Engineer: What surface of the target does the binder cover?

Analyst: A largely hydrophobic patch of helices and strands on an HTH lacI-type domain-containing protein from Glaesserella parasuis. The binder, a 66-residue miniprotein, lays its second helix across the patch and pairs its strand with a target strand. All structures and binding effects here are computed, not measured, and may be mistaken.

Engineer: The target sequence is: MLNGKSGVSLDKIEKVQRAIEKLVYQRNMQAAQLKRGVSNKIAIILPNIIDVKYSSLYENLNANFQQDNFIFELYLTYNQEEKEQEIIKRIKEENYLFVIVDSCLTTAKEYGNVLDKCLFIEKF

The starting binder, our initial baseline, is: NDDDDRFRRLLLSFVLEFLRRFGGSEDEEAIIIFLLTLRIIKIIFNIFIADGDSSYELRFFFSPRQ

Structure prediction before any mutation:
Amino acid sequence: MLNGKSGVSLDKIEKVQRAIEKLVYQRNMQAAQLKRGVSNKIAIILPNIIDVKYSSLYENLNANFQQDNFIFELYLTYNQEEKEQEIIKRIKEENYLFVIVDSCLTTAKEYGNVLDKCLFIEKF
Amino acid sequence: NDDDDRFRRLLLSFVLEFLRRFGGSEDEEAIIIFLLTLRIIKIIFNIFIADGDSSYELRFFFSPRQ
């Protein structure tokens, strides 16, 4: 059965498969951002951008990812819990790939199902 | 130097946590988040931690503050 395939080597089959995988990978990154609902938006939630560490973070993120197709959207809480709660509601209504947050809440429970996409910067 | 060691430890901690949570996943979104997070951790480390302020830490994904 399989022994009747003279003239086609496993080496050539593997090379064709690798070429297909490479093409699929390159197009899949574009398609994942457009077709599969994978967002290219990253939310950044900070108390302010007056403190140089926060303004530097926002600037460095945009600069470092300038060649990438990501959009960083800045939200400011001013260390007001009500403001952060409003932002969380918006984040849940929109499709964000990732969230970077310096939170003023005493618990992250309000992030709910988006918590697994969050990176928290915390002072202890 | 000491900052390089602290950065490598932070990266290792993230990688181990990611593998614990997403090990065996071939989800393209998870892979994108992994690669993205590696670059973001470097930026945050240099701004918040490397300046000698050890009072900052990063919590990844599912480590909500008590």

Does changing the binder's leucine 36 to alanine weaken binding?

Analyst: No, it is predicted to strengthen it. In the second helix, Leu36 touches the target's Ile42, Phe65, Phe70 and Phe98, while alanine keeps only Phe70. However, binder Phe62 now reaches target Lys117, and binder Ser63 gains a backbone hydrogen bond with target Asp116. The smaller side chain may let the binder settle more snugly. This mutant becomes the baseline.

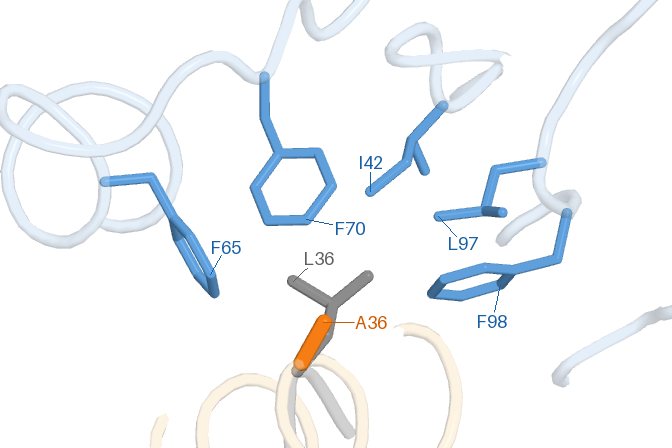
Leucine 36 to alanine near target Phe65, Phe70 and Phe98, with the old side chain gray, the new orange and target residues blue. Only one of the repeated predictions is pictured each time, with dashes for its possible hydrogen bonds; the description keeps to bonds found in a majority of the models.

Engineer: How does isoleucine 47 to threonine affect the favourability of binding?

Analyst: It goes down in the prediction. Further along that helix, Ile47 rests against the target's Lys53, Ser56 and Leu57. Threonine loses Ser56 and, being smaller and polar, probably covers this spot less well. The baseline stays.

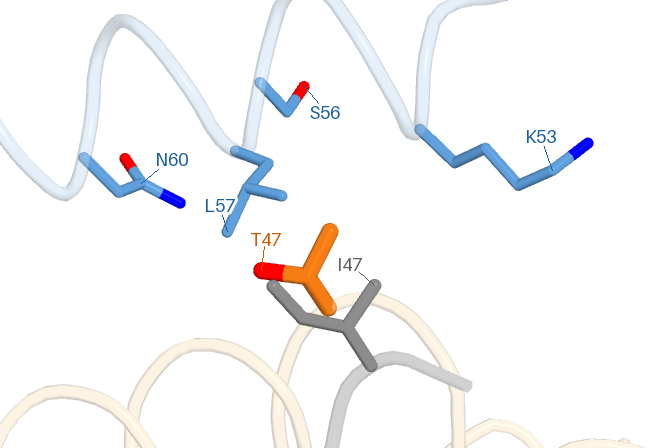
Isoleucine 47 to threonine, with target Lys53, Ser56 and Leu57.

Engineer: What do you expect from isoleucine 32 to valine, serine 55 to tyrosine and phenylalanine 60 to leucine together?

Analyst: Binding is likely to be severely impaired. Yet the binder's Val32 keeps target Met29 and Phe70 and adds Leu97, its Tyr55 keeps the backbone bond to target Phe124, and its Leu60 still meets target Leu119. The contacts don't explain the drop, and no single change can be blamed.

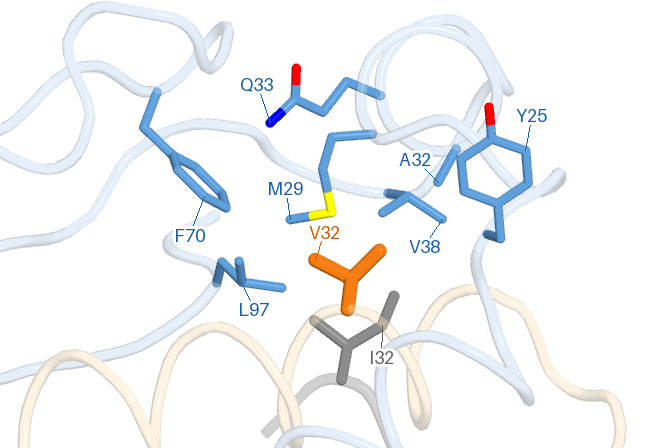
Isoleucine 32 to valine, with target Met29, Phe70 and Leu97.

Engineer: Does serine 54 to aspartate leave affinity intact?

Analyst: Yes, predicted affinity is about the same. This binder loop position has no lasting contact as serine and only grazes target Phe124 as aspartate, so the charge seems to matter little. The baseline keeps serine.

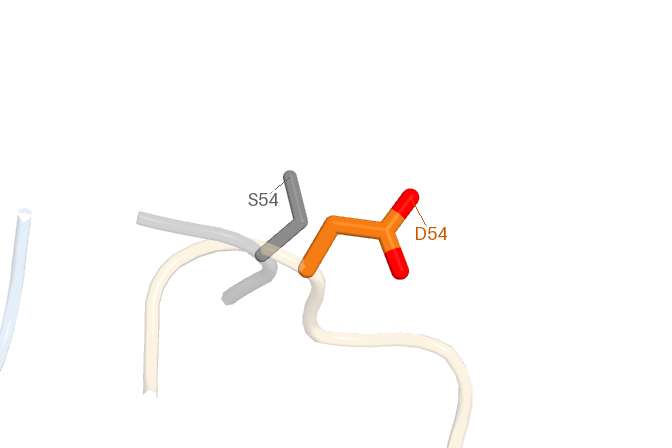
Serine 54 to aspartate, with no target residue near enough to draw.

Engineer: Would alanine 36 to leucine, glutamate 57 to valine and phenylalanine 61 to asparagine hurt how the binder sticks?

Analyst: Yes, they are predicted to hurt. Binder Leu36 regains its old contacts, while the links to target Asp116 and Lys117 that came with alanine disappear. On the binder's strand, Val57 removes a like charge beside target Glu122, but Asn61 loses the backbone bond to target Cys118. Weaker strand pairing may be responsible, though the changes can't be separated.

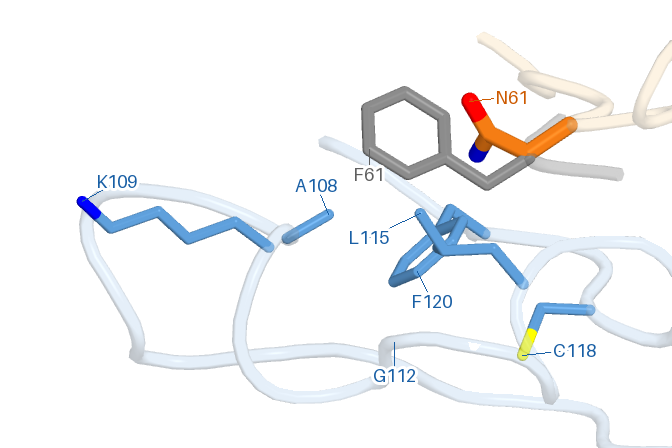
Phenylalanine 61 to asparagine, with target Leu115, Cys118 and Phe120.

Engineer: If the binder carried isoleucine 43 to valine, would binding get stronger?

Analyst: No, it is expected to stay about the same. Valine keeps the target's Leu61 but lets go of Asn60 and Asn64. Its helix neighbours Ile33, Ala36 and Ile40 pick up target phenylalanines, which may compensate. Isoleucine stays.

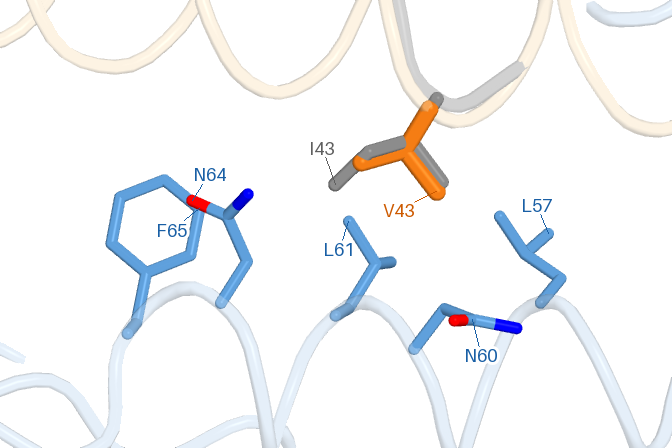
Isoleucine 43 to valine, with target Asn60, Leu61 and Asn64.

Engineer: Do glutamate 28 to tyrosine, phenylalanine 48 to isoleucine and arginine 59 to isoleucine weaken binding?

Analyst: Yes, in the model they do. The binder loses two salt bridges, Glu28 to target Arg36 and Arg59 to target Glu122. Its Phe48 ring also sits against the target's Lys53, Tyr54, Leu57 and Ile121, none of which isoleucine holds. Any of these losses could contribute.

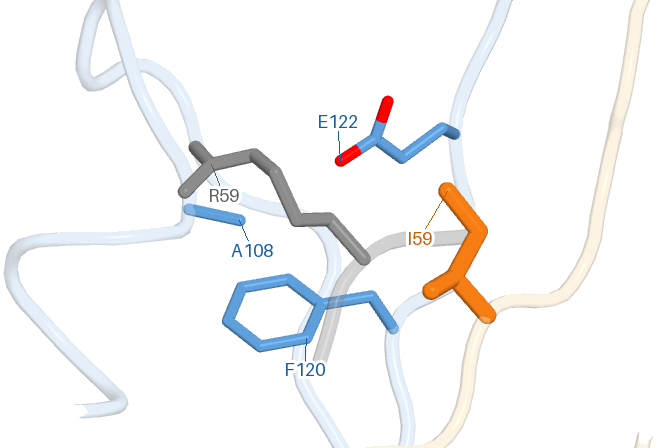
Arginine 59 to isoleucine, with target Phe120 and Glu122.

Engineer: How does glutamate 29 to isoleucine affect the favourability of binding?

Analyst: The predicted favourability falls sharply. Early in the second helix, Glu29 touches target Val38 and forms a salt bridge with target Lys117. Isoleucine contacts the target's Ala32, Arg36 and Val38 but cannot pair with the lysine, and binder Phe62 and Ser63 lose their links to Lys117 and Asp116 too. The bridge may help secure that whole corner.

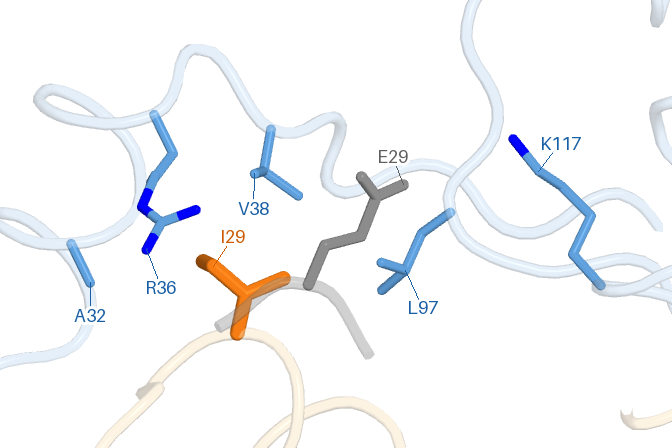
Glutamate 29 to isoleucine, with target Arg36, Val38 and Lys117.

Engineer: What is the outlook for glutamate 29 to aspartate with serine 63 to tyrosine?

Analyst: Binding is likely impaired relative to the baseline. Binder Asp29 keeps the charge but loses target Lys117, meeting the target's Leu34 and Lys35 instead, perhaps because it is shorter. In the binder's tail, Tyr63 gives up serine's hydrogen bonds to the backbone of target Leu115 and Asp116. Either change could be costly.

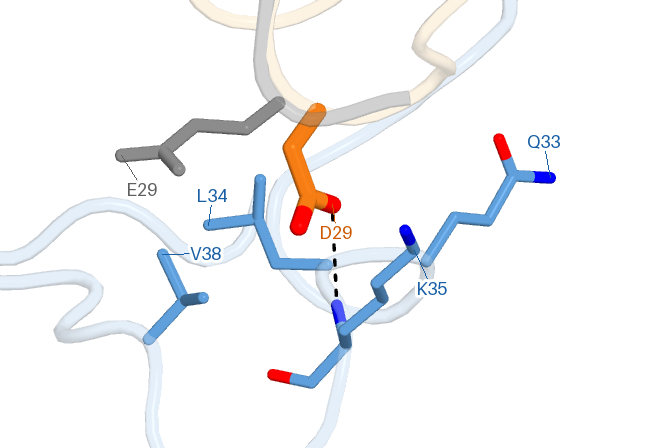
Glutamate 29 to aspartate near target Leu34 and Lys35, with the old binder laid onto the new pose.

Engineer: Does phenylalanine 61 to tyrosine leave affinity intact?

Analyst: Yes, modelled affinity holds. Both rings lie against target Phe120, and both residues keep the backbone bond to target Cys118. Tyrosine also reaches target Gly112, with no evident benefit, so the baseline is unchanged.

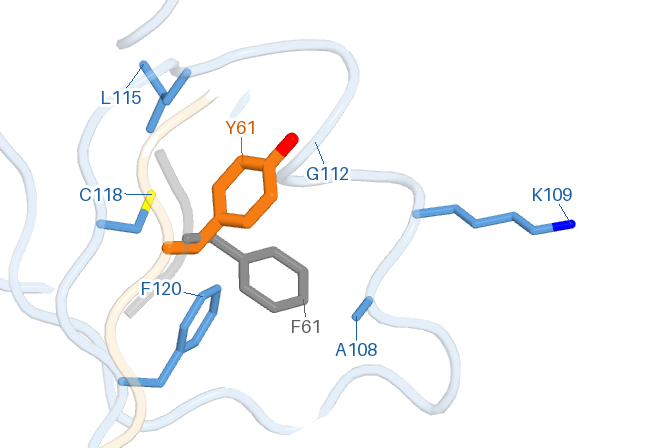
Phenylalanine 61 to tyrosine, with target Gly112, Cys118 and Phe120.

Engineer: Would phenylalanine 22 to tyrosine, phenylalanine 61 to tryptophan and serine 63 to valine hurt binding?

Analyst: Yes, that is the prediction. Position 22, in the binder's first helix, only skims the target either way. Binder Trp61 shifts its backbone bond from target Cys118 to Asp116, and binder Val63 loses serine's hydrogen bonds. This suggests disturbed pairing at the strand's end, without showing which change causes it.

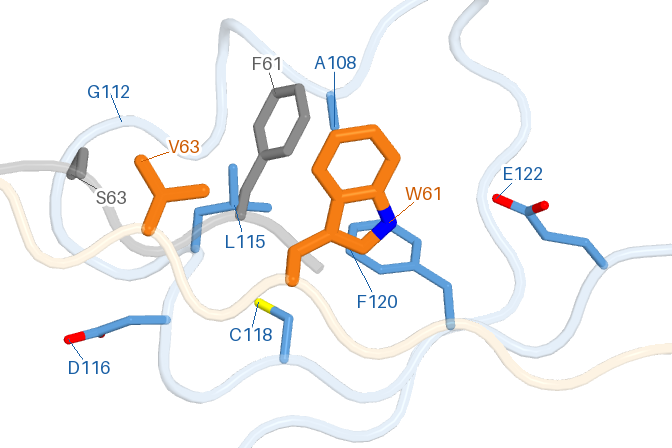
Phenylalanine 61 to tryptophan and serine 63 to valine, with target Leu115, Asp116 and Cys118.

Engineer: With leucine 58 to methionine, would binding get stronger?

Analyst: No, it should stay about level in the prediction. On the binder's strand, Leu58 contacts target Leu119 and Ile121. Methionine keeps only Leu119, but a flexible hydrophobic chain apparently suffices. Leucine stays.

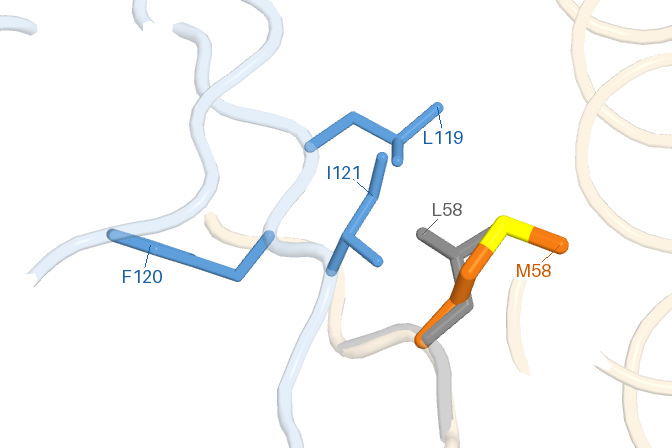
Leucine 58 to methionine, with target Leu119 and Ile121.

Engineer: Does isoleucine 47 to tryptophan weaken binding?

Analyst: Yes, the predicted loss is large. Tryptophan still touches target Ser56 and Leu57, and hydrogen bonds to the backbone of target Lys53. But the binder's Ile43, Tyr56 and Phe61 lose target Asn60, Lys53 and Phe120, respectively. The bulky ring may push the binder out of place. Taken with threonine, this suggests the site prefers a medium-sized hydrophobic residue.

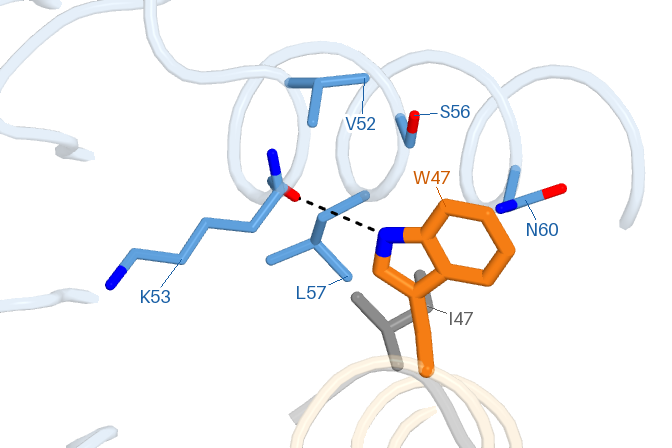
Isoleucine 47 to tryptophan near target Lys53, Ser56 and Leu57, with the old binder laid onto the new pose.

Engineer: How do glutamate 29 to tryptophan, leucine 35 to valine and phenylalanine 48 to valine affect favourability?

Analyst: It is computed to drop steeply. Binder Val35 gains the target's Ile20, Glu21 and Val24, where leucine has no stable contact. But binder Trp29 forfeits the bridge to target Lys117, and binder Val48 hardly reaches the patch phenylalanine covers. Both losses echo earlier mutants, though their shares are unknown.

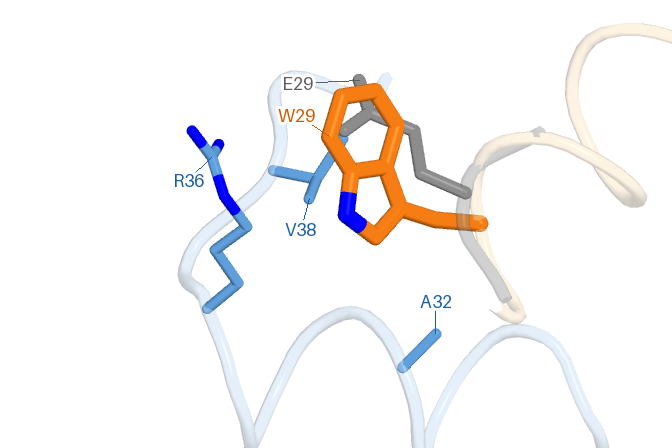
Glutamate 29 to tryptophan near target Arg36 and Val38, with the old binder laid onto the new pose.

Engineer: What do you expect of leucine 58 to phenylalanine with arginine 59 to lysine?

Analyst: Binding is likely weaker than the baseline's. Binder Phe58 keeps target Ile121 but loses Leu119, which both leucine and methionine touch. Binder Lys59 preserves the backbone bond to target Phe120 and the salt bridge to Glu122. The rigid ring looks the likelier cause, but neither change appears alone.

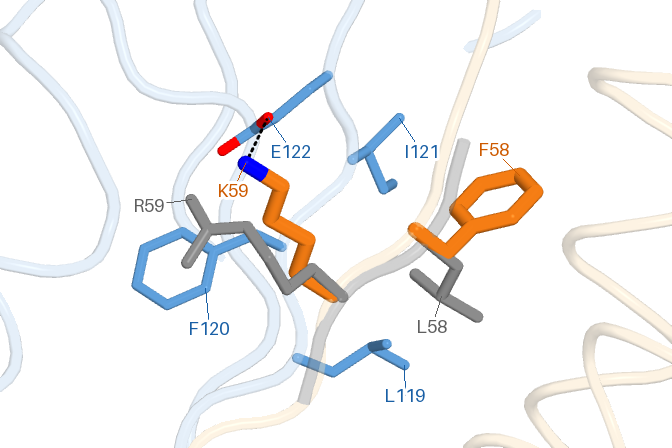
Leucine 58 to phenylalanine and arginine 59 to lysine near target Leu119, Ile121 and Glu122, with the old binder laid onto the new pose.

Engineer: Do glycine 24 to aspartate, glutamate 57 to arginine and phenylalanine 61 to tyrosine leave affinity intact?

Analyst: Predicted affinity actually increases. Binder Glu57 sits near a like charge, target Glu122, and arginine turns that into a salt bridge while keeping the backbone bond. This plausibly explains the gain, since binder Tyr61 makes little difference alone and loop position 24 has no persistent target contact, but it is not isolated. All three changes enter the baseline.

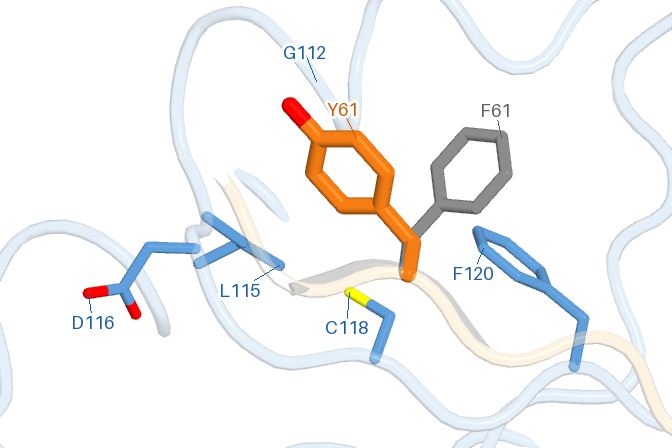
Phenylalanine 61 to tyrosine near target Gly112, Cys118 and Phe120, with the old binder laid onto the new pose.

Engineer: Would glutamate 26 to isoleucine and threonine 37 to valine hurt binding?

Analyst: No, they are predicted to help. In the binder's second helix, Thr37 only brushes target Phe98 and Leu119, whereas valine nestles against both, and binder Ala36 gains Phe98 too. Swapping a hydroxyl for a methyl probably suits this greasy surface. Binder loop position 26 makes no regular contact either way, though it could act indirectly. Both changes join the baseline.

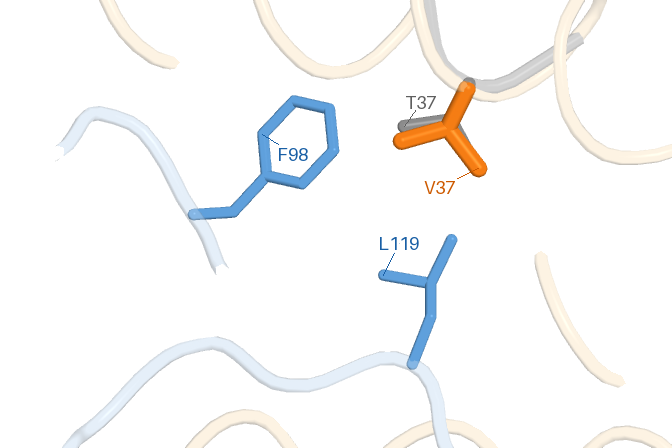
Threonine 37 to valine, with target Phe98 and Leu119.

Engineer: If the binder now carried tyrosine 61 to phenylalanine, would binding get stronger?

Analyst: No, it is expected to remain similar. Phenylalanine keeps the target's Gly112, Phe120 and backbone bond at Cys118, so the hydroxyl again seems dispensable. The baseline keeps tyrosine.

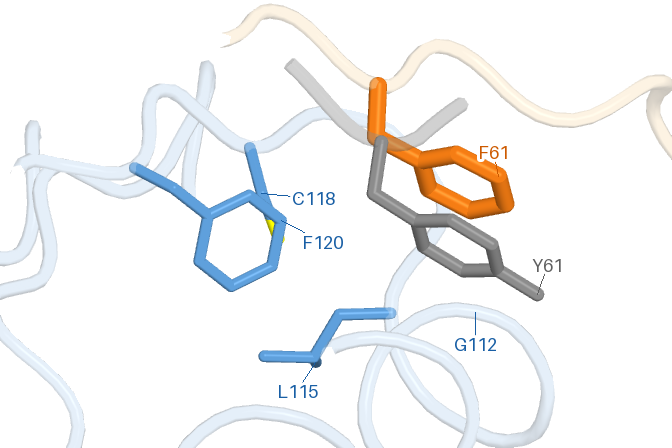
Tyrosine 61 to phenylalanine, with target Gly112, Cys118 and Phe120.

Engineer: Which design is best overall?

Analyst: The current baseline, carrying Asp24, Ile26, Ala36, Val37, Arg57 and Tyr61. It is predicted to bind far better than the start, with a confidently modelled interface. Its sequence is: NDDDDRFRRLLLSFVLEFLRRFGDSIDEEAIIIFLAVLRIIKIIFNIFIADGDSSYRLRFYFSPRQ

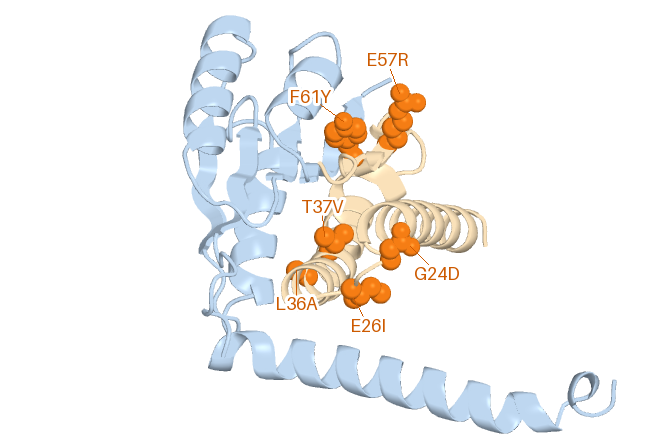
The final complex, target pale blue and binder pale orange, with side chains that differ from the start as orange spheres.

Engineer: So what does this target want from a binder?

Analyst: The predictions favor a closely fitted hydrophobic helix. That means small Ala36 by target Phe70, Ile47 by target Leu57 and, on evidence from combined changes, Val37 by target Phe98 and Phe48 by target Tyr54. Binder Ile40, never varied, sits among the target's Leu61, Phe65, Phe98 and Ile100.

They also favor unbroken backbone pairing along the target's Asp116 to Phe124, with binder leucine or methionine at 58, phenylalanine or tyrosine at 61, and serine at 63. Opposite charges frame the interface: binder Glu29 meets target Lys117, and binder Arg57 and Arg59 meet target Glu122.

They argue against replacing Glu29, putting threonine or tryptophan at binder position 47, shrinking Phe48, or adding bulk at binder position 36, even where the larger side chain touches more of the target.